# Reading a nanobody interface with TusB/DsrH

The target is the sulfur relay protein TusB/DsrH from Pseudoteredinibacter isoporae: MSSLHILNTANSEPWQSCQTLCQAGDAIVFYADGVALTLQEERLRDLIDKGVKCYALQDDCLARGLSPKPDLLELIDYDIWVSLSTQYKNSPNWS

The starting binder is a 113-residue nanobody: DVQLVESGGGLVQPGGSLRLSCAASESISSIPNMAWYRQGPGEQRELVAVIYSSGNTYYADSVKGRFTISRDNAKNMVYLLMSNLRPEDTAVYYCNRNRRSPWGQGTQVTVSS

The site combines a helical patch carrying the target's Glu42, Arg45, Asp46, Ile48 and Asp49, a loop containing Pro70 and Asp71, and strand residues Lys53 and Glu74. The nanobody's CDR3 faces mainly the helix, while CDR2 and the framework meet the loop and its surroundings.

All structures and outcomes here are computed, and no experiment has checked them. Numbering runs sequentially along each chain, without an antibody scheme. Each round mutates the best design so far, the incumbent, and is judged against it.

## Round 1

Q: The binder's Ser53, in CDR2, rests against target Lys53. Its Asn98, in CDR3, touches target Arg45 and Ile48 and hydrogen-bonds to Asp49 and the Arg45 backbone. What do S53R and N98T do?

A: The variant is far inferior by the score, with no reliable binding pose. Arginine beside lysine may be repelled, and threonine may miss asparagine's bonds, but the effects cannot be separated.

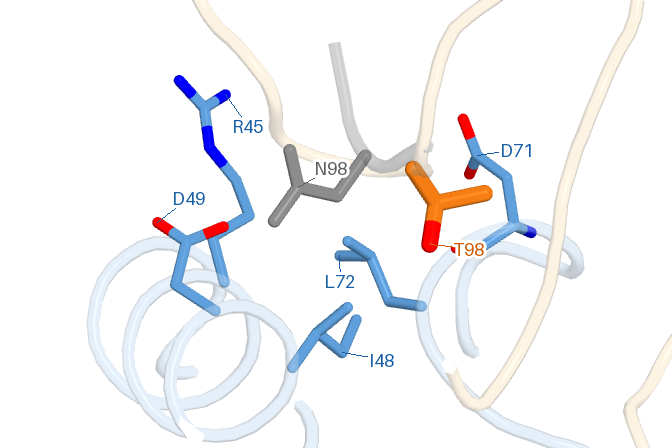
N98T laid onto the earlier design's pose near target Arg45, Ile48 and Asp49, with the old side chain gray, the new one orange and target residues blue. In every panel, a dashed line is a polar contact in that particular model; the description keeps to bonds found in a majority of the models.

## Round 2

Q: The binder's Tyr52, in CDR2, hydrogen-bonds to the backbone of target Pro70 and lies against Pro70 and Glu74. What if Y52M accompanies N98T at the helix?

A: By the score this pair is far inferior, and its placement is uncertain. Methionine lacks tyrosine's ring and hydroxyl, though N98T, common to both rounds, could be responsible.

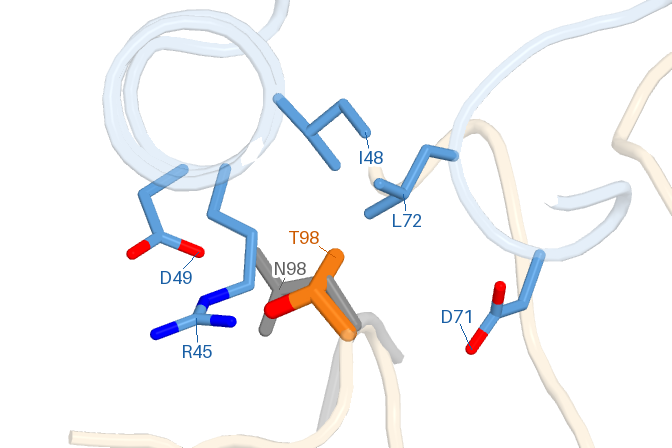
N98T near target Arg45, Ile48 and Asp49.

## Round 3

Q: The binder's Asn56, in CDR2, hydrogen-bonds to target Glu74. How does N56R fare?

A: It is superior by the score and becomes the incumbent. Arg56 forms a salt bridge with Glu74 and packs against both it and target Ile80. A long, positive side chain apparently suits an acid with a hydrophobic neighbour. The gain comes even though binder Ser54 loses its bond to Glu74 and binder Arg100 parts from target Arg45.

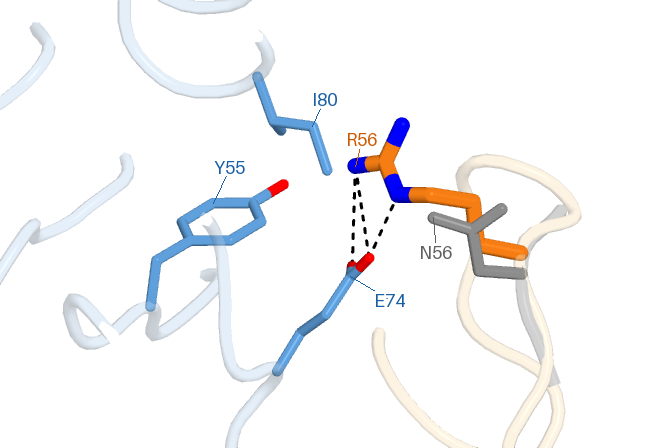
N56R with target Tyr55, Glu74 and Ile80.

## Round 4

Q: The binder's Pro32, in CDR1, touches target Ile48 and Lys53, while its Tyr52 meets Glu74 and the Pro70 backbone. What follows from P32F and Y52L?

A: The result is far inferior by the score, without a trustworthy pose. Phenylalanine may crowd the surface, and leucine cannot supply tyrosine's hydrogen bond. Either could matter.

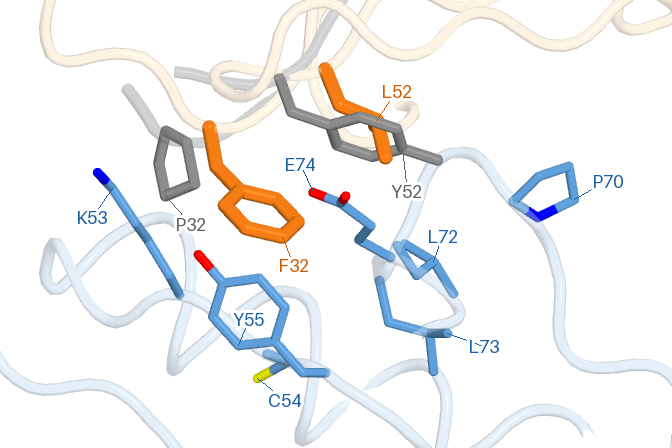
P32F and Y52L near target Lys53, Pro70 and Glu74.

## Round 5

Q: The binder's Ile31, in CDR1, has no lasting target contact. Its Asn98 now touches target Ile48 and hydrogen-bonds to Asp49. What about I31F with N98R?

A: Superior by the score, this pair joins N56R in the incumbent. Arg98 makes a salt bridge with Asp49, packs against Arg45 and Ile48, and bonds to Arg45 through its own backbone. Binder Arg100 bridges to target Glu42 and returns alongside Arg45. Phe31 still makes no stable contact, so Arg98 is the likelier contributor, although neither mutation is tested alone.

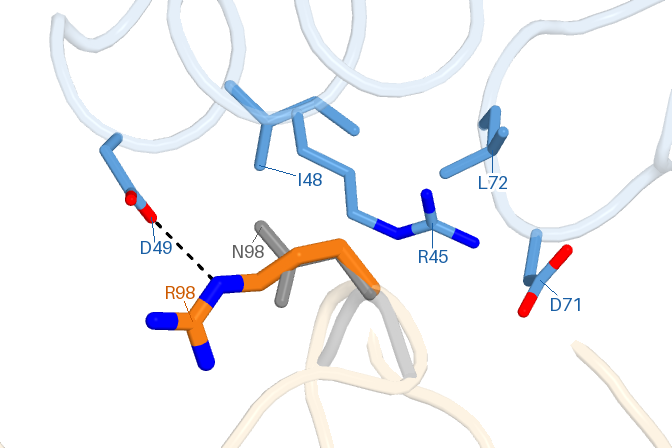
N98R with target Arg45, Ile48 and Asp49.

## Round 6

Q: The binder's Ser54 only grazes target Glu74, and its Arg99, in CDR3, forms a salt bridge with target Asp71. How do S54Y and R99E compare?

A: They are far inferior by the score. Tyr54 touches and hydrogen-bonds to target Gln87. Glu99 bridges to target Arg45 and Lys69 but sits near the like-charged Asp71, and binder Pro32 leaves Ile48. New contacts evidently do not guarantee a better fit, and the harmful mutation is not identified.

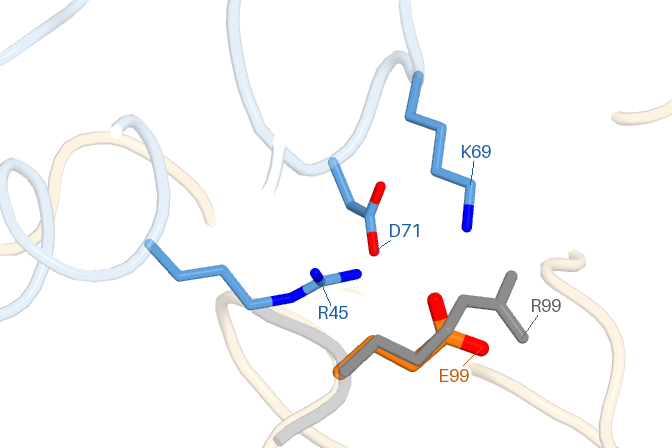
R99E with target Arg45, Lys69 and Asp71.

## Round 7

Q: The binder's Val50, in CDR2, sits against target Pro70 and Asp71. What does V50P change?

A: The score rates it inferior. Pro50 touches the same residues, so contacts do not explain the loss. Proline restricts the backbone and lacks an amide hydrogen, which may strain the binder's strand.

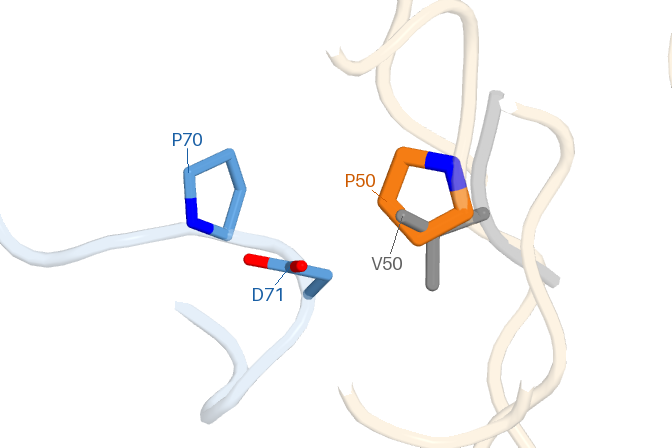
V50P with target Pro70 and Asp71.

## Round 8

Q: The binder's Tyr52 here bonds to the backbones of target Pro70 and Leu73 and touches Glu74. Its Arg98 contacts Arg45 and Ile48 and bridges to Asp49. What comes of Y52F and R98T?

A: This variant is inferior by the score. Phe52 lies against Leu73 and Glu74 but has no hydroxyl for bonding. Thr98 keeps the packing without arginine's polar links, and binder Val50 loses Pro70. The cost may come from either site.

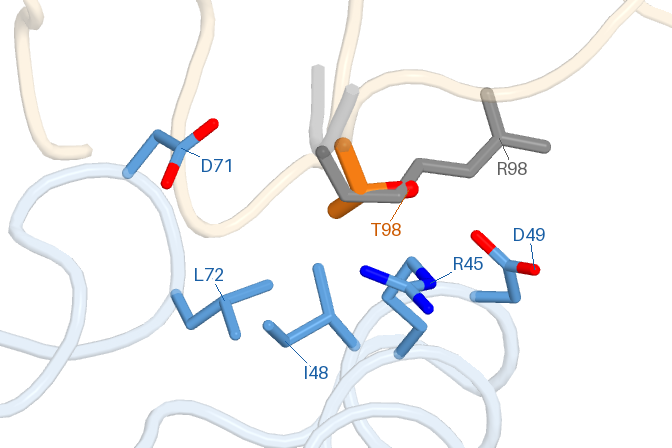
R98T near target Arg45, Ile48 and Asp49.

## Round 9

Q: With binder Tyr52 on the target loop and Arg98 paired with target Asp49, what happens under Y52L and R98N?

A: The design comes out far inferior by the score and cannot be placed with confidence. Asn98 supported a pose in earlier incumbents, so suspicion leans toward leucine, without proof.

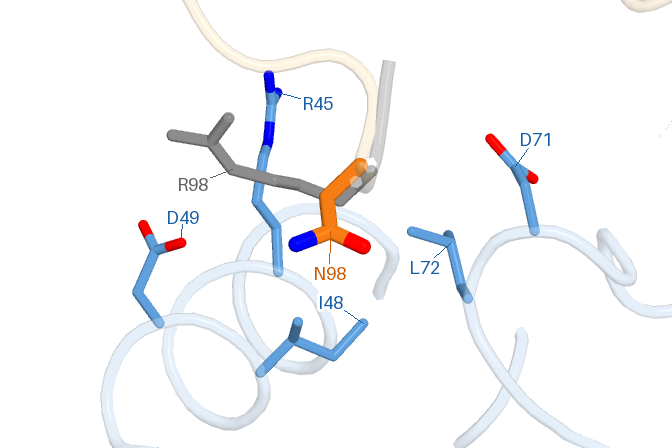
R98N near target Arg45, Ile48 and Asp49.

## Round 10

Q: The binder's Pro32 contacts target Ile48 and Lys53, and its Arg99 pairs with Asp71. Where do P32G and R99D lead?

A: To a design superior by the score, so both mutations enter the incumbent. Gly32 only brushes Lys53. Asp99 engages target Arg45 through a salt bridge and its own backbone, despite lying near Asp71. Binder Arg97 gains packing on Ile48, Arg100 loses its close like-charge encounter with Arg45, and Arg56 loses packing on Glu74.

An acid may offset Arg45 amid the binder's arginines. Yet Glu99 also bridged to Arg45 in a far inferior variant, so side-chain length or the accompanying mutations probably matter.

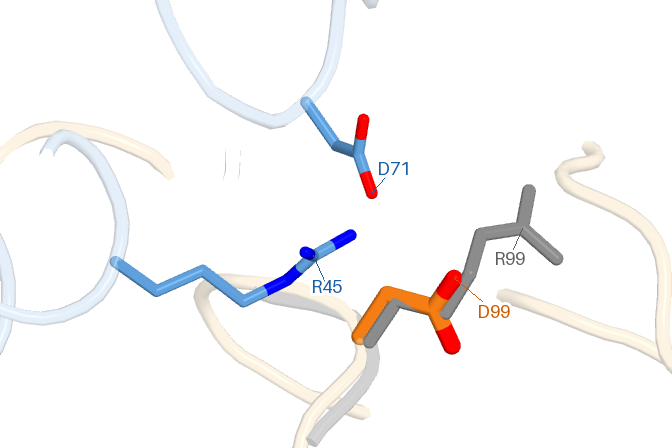
R99D with target Arg45 and Asp71.

## Round 11

Q: The binder's Tyr52 meets target Pro70 and Glu74, while its Arg98 lies along Arg45, Ile48 and Asp49. What is the effect of Y52L with R98K?

A: The pair is far inferior by the score and yields no dependable pose. Lysine preserves the charge, but every variant carrying Leu52 has now behaved this way, pointing toward the loss of tyrosine.

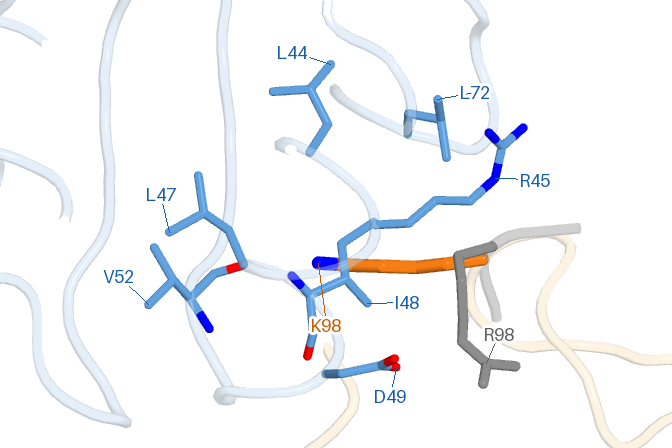
R98K laid onto the earlier design's pose near target Arg45, Ile48 and Asp49.

## Round 12

Q: Binder Tyr52 bonds to the target's Pro70 backbone and rests on Glu74. How does Y52H do alone?

A: By the score, it is inferior. His52 keeps the Glu74 contact but loses the hydrogen bond, probably because it cannot reach as far as tyrosine's hydroxyl.

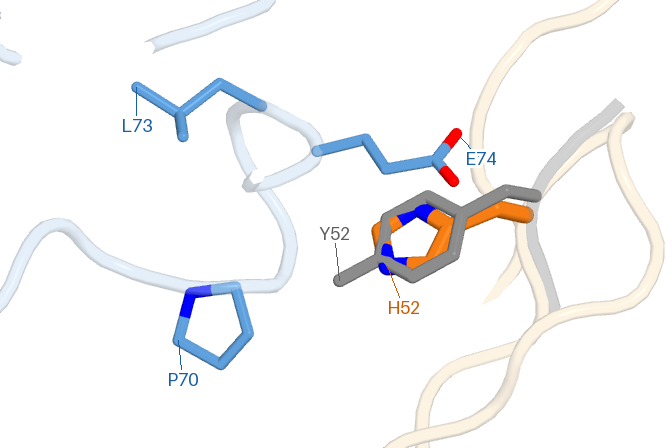
Y52H with target Pro70, Leu73 and Glu74.

## Round 13

Q: The binder's Asn33, in CDR1, makes only faint contact with target Asp71, Leu72 and Leu73. What does N33D bring?

A: A far inferior design by the score. Asp33 gains a salt bridge with target Lys53, but CDR3 loosens: Arg97 leaves Ile48, Arg98 stops packing on Arg45, and Asp99 loses its backbone bond to Arg45. A negative charge near target Asp71 may shift the interface.

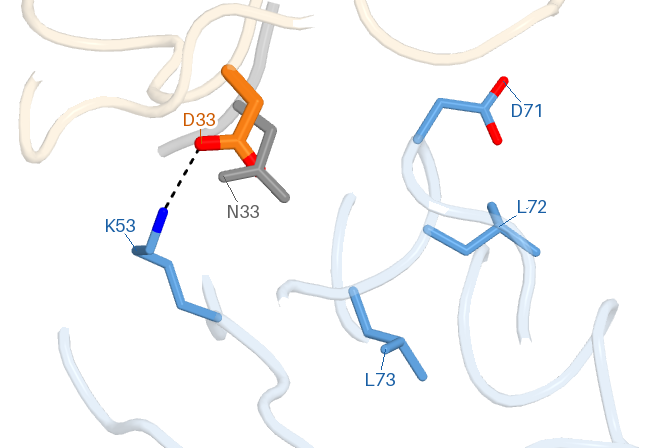
N33D with target Lys53, Asp71, Leu72 and Leu73.

## Round 14

Q: Binder Tyr52 still bonds to target Pro70, and Arg98 still bridges to Asp49. How do Y52F and R98T fare now that Gly32 and Asp99 are present?

A: Here they are far inferior by the score. Phe52 retains only Glu74. Thr98 keeps the backbone bond to Arg45 and touches Arg45, Ile48 and Leu72, but the Asp49 bridge is gone. Binder Asp99 also releases Arg45, and Arg97 leaves Ile48. Weakening both patches together may explain the large drop.

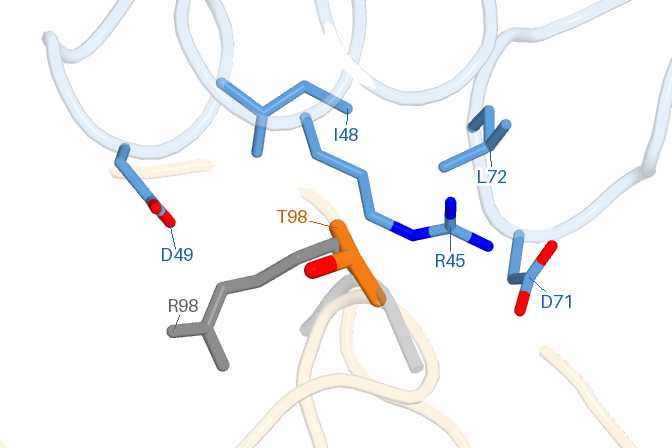
R98T with target Arg45, Ile48, Asp49 and Leu72.

## Round 15

Q: The binder's Tyr58, in CDR2, rests on target Pro70, whose backbone bonds to Tyr52. What do Y52K and Y58H produce?

A: The score places this variant as inferior. Lys52 bonds to the Pro70 and Leu73 backbones and touches Glu74, while His58 stays on Pro70. Binder Asn33 and Arg56 gain bonds to the target backbone, but Leu47 leaves Asp71 and Asp99 loses its Arg45 bridge. Extra hydrogen bonds seem not to compensate for these losses and the missing tyrosines.

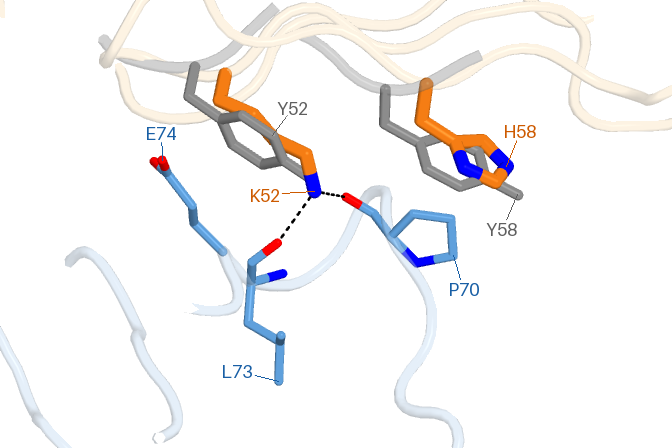
Y52K and Y58H with target Pro70, Leu73 and Glu74.

## Round 16

Q: Binder Arg98 bridges to target Asp49. Binder Arg100, also in CDR3, bridges to Glu42, Asp46 and Asp49, bonds to the Glu42 backbone and touches Arg45. What about R98K with R100L?

A: Together they are inferior by the score. Lys98 packs against Arg45 and Leu72, and Leu100 against Ile48 and Asp49. Neither forms a salt bridge, and binder Arg97 leaves Ile48. Hydrophobic contact appears a poor substitute for charge on this acidic helix, though neither mutation is isolated.

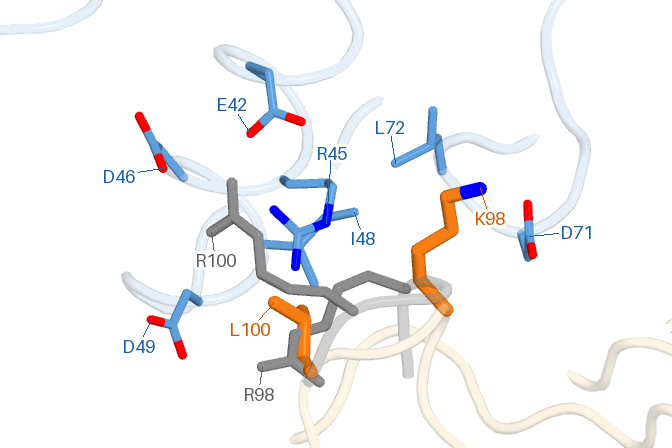
R98K and R100L with target Glu42, Arg45, Asp46, Ile48 and Asp49.

## Round 17

Q: Binder Arg98 spans target Arg45, Ile48 and Asp49. What does R98T do by itself?

A: It is inferior by the score. Thr98 keeps its backbone bond and its packing on Arg45 and Ile48, adding Leu72 but losing Asp49. Binder Asp99 lets go of Arg45 and Arg97 of Ile48, while Arg56 regains packing on Glu74. Threonine's branched shape may unsettle CDR3. The drop is smaller than in round 14, suggesting that Y52F carries its own cost.

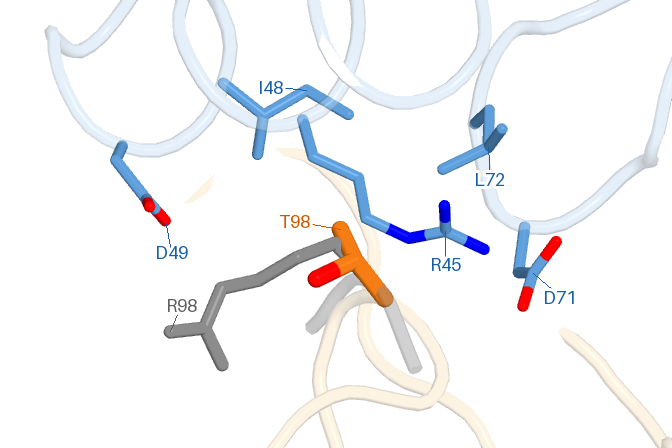
R98T with target Arg45, Ile48, Asp49 and Leu72.

## Round 18

Q: Binder Tyr52 lies against target Glu74 and bonds to the Pro70 backbone. How does Y52E compare?

A: It is far inferior by the score, and no convincing pose emerges. Glutamate probably repels Glu74, and when charged it cannot donate a hydrogen bond to a backbone carbonyl.

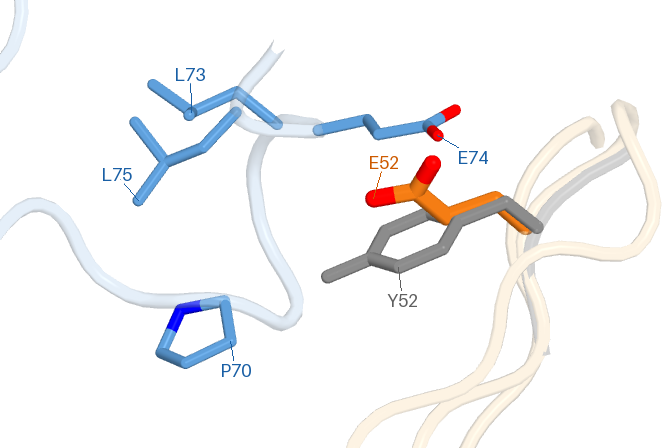
Y52E laid onto the earlier design's pose near target Pro70, Leu73 and Glu74.

## Round 19

Q: Binder Arg98 packs along the target helix and pairs with Asp49. What happens with R98S?

A: The two designs are about level by the score, and the incumbent stays. Ser98 keeps the backbone bond to Arg45 and the packing on Arg45 and Ile48. Both the Asp49 bridge and binder Asp99's links to Arg45 disappear, so these look dispensable here and cannot alone explain threonine's loss. Unlike threonine, serine is unbranched, stays off target Leu72 and leaves binder Arg97 on Ile48.

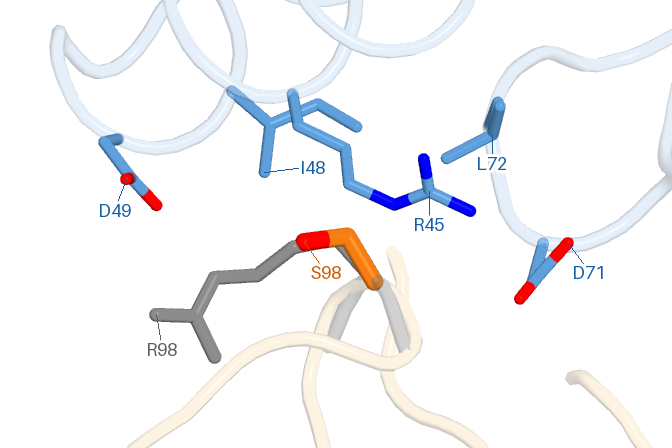
R98S with target Arg45, Ile48 and Asp49.

## What this target wants

The best design overall is the incumbent from round 10, carrying I31F, P32G, N56R, N98R and R99D. It is far superior to the start by the score, with a confidently predicted interface.

Its sequence is: DVQLVESGGGLVQPGGSLRLSCAASESISSFGNMAWYRQGPGEQRELVAVIYSSGRTYYADSVKGRFTISRDNAKNMVYLLMSNLRPEDTAVYYCNRRDRSPWGQGTQVTVSS

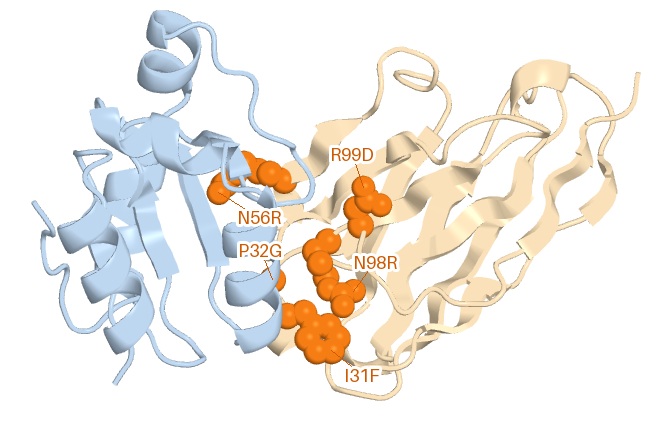
The whole final complex, with the target pale blue, the binder pale orange and side chains that differ from the start as orange spheres.

Around the target's Pro70 and Asp71, the predictions favor a snug surface formed by binder Tyr37, Leu47, Val50 and Tyr58, with Tyr37 hydrogen-bonding to Asp71. They favor tyrosine at binder position 52, combining a ring against Glu74 with a hydroxyl that reaches the Pro70 backbone. The clearest single gain is arginine at binder position 56, which pairs with Glu74 and reaches Ile80.

At the helix, the predictions favor a largely positive CDR3. Binder Arg100 meets the target's Glu42, Asp46 and Asp49, while Arg97 holds Ile48. Position 98 packs against target Arg45 and Ile48, with serine doing about as well as arginine. Asp99 faces Arg45, though its benefit is not separated from that of Gly32.

The predictions disfavor acids at binder positions 33 and 52, proline at 50 and threonine at 98. Every variant that replaces Tyr52 is inferior, and exchanging the helix's salt bridges for hydrophobic contact is also expected to weaken binding.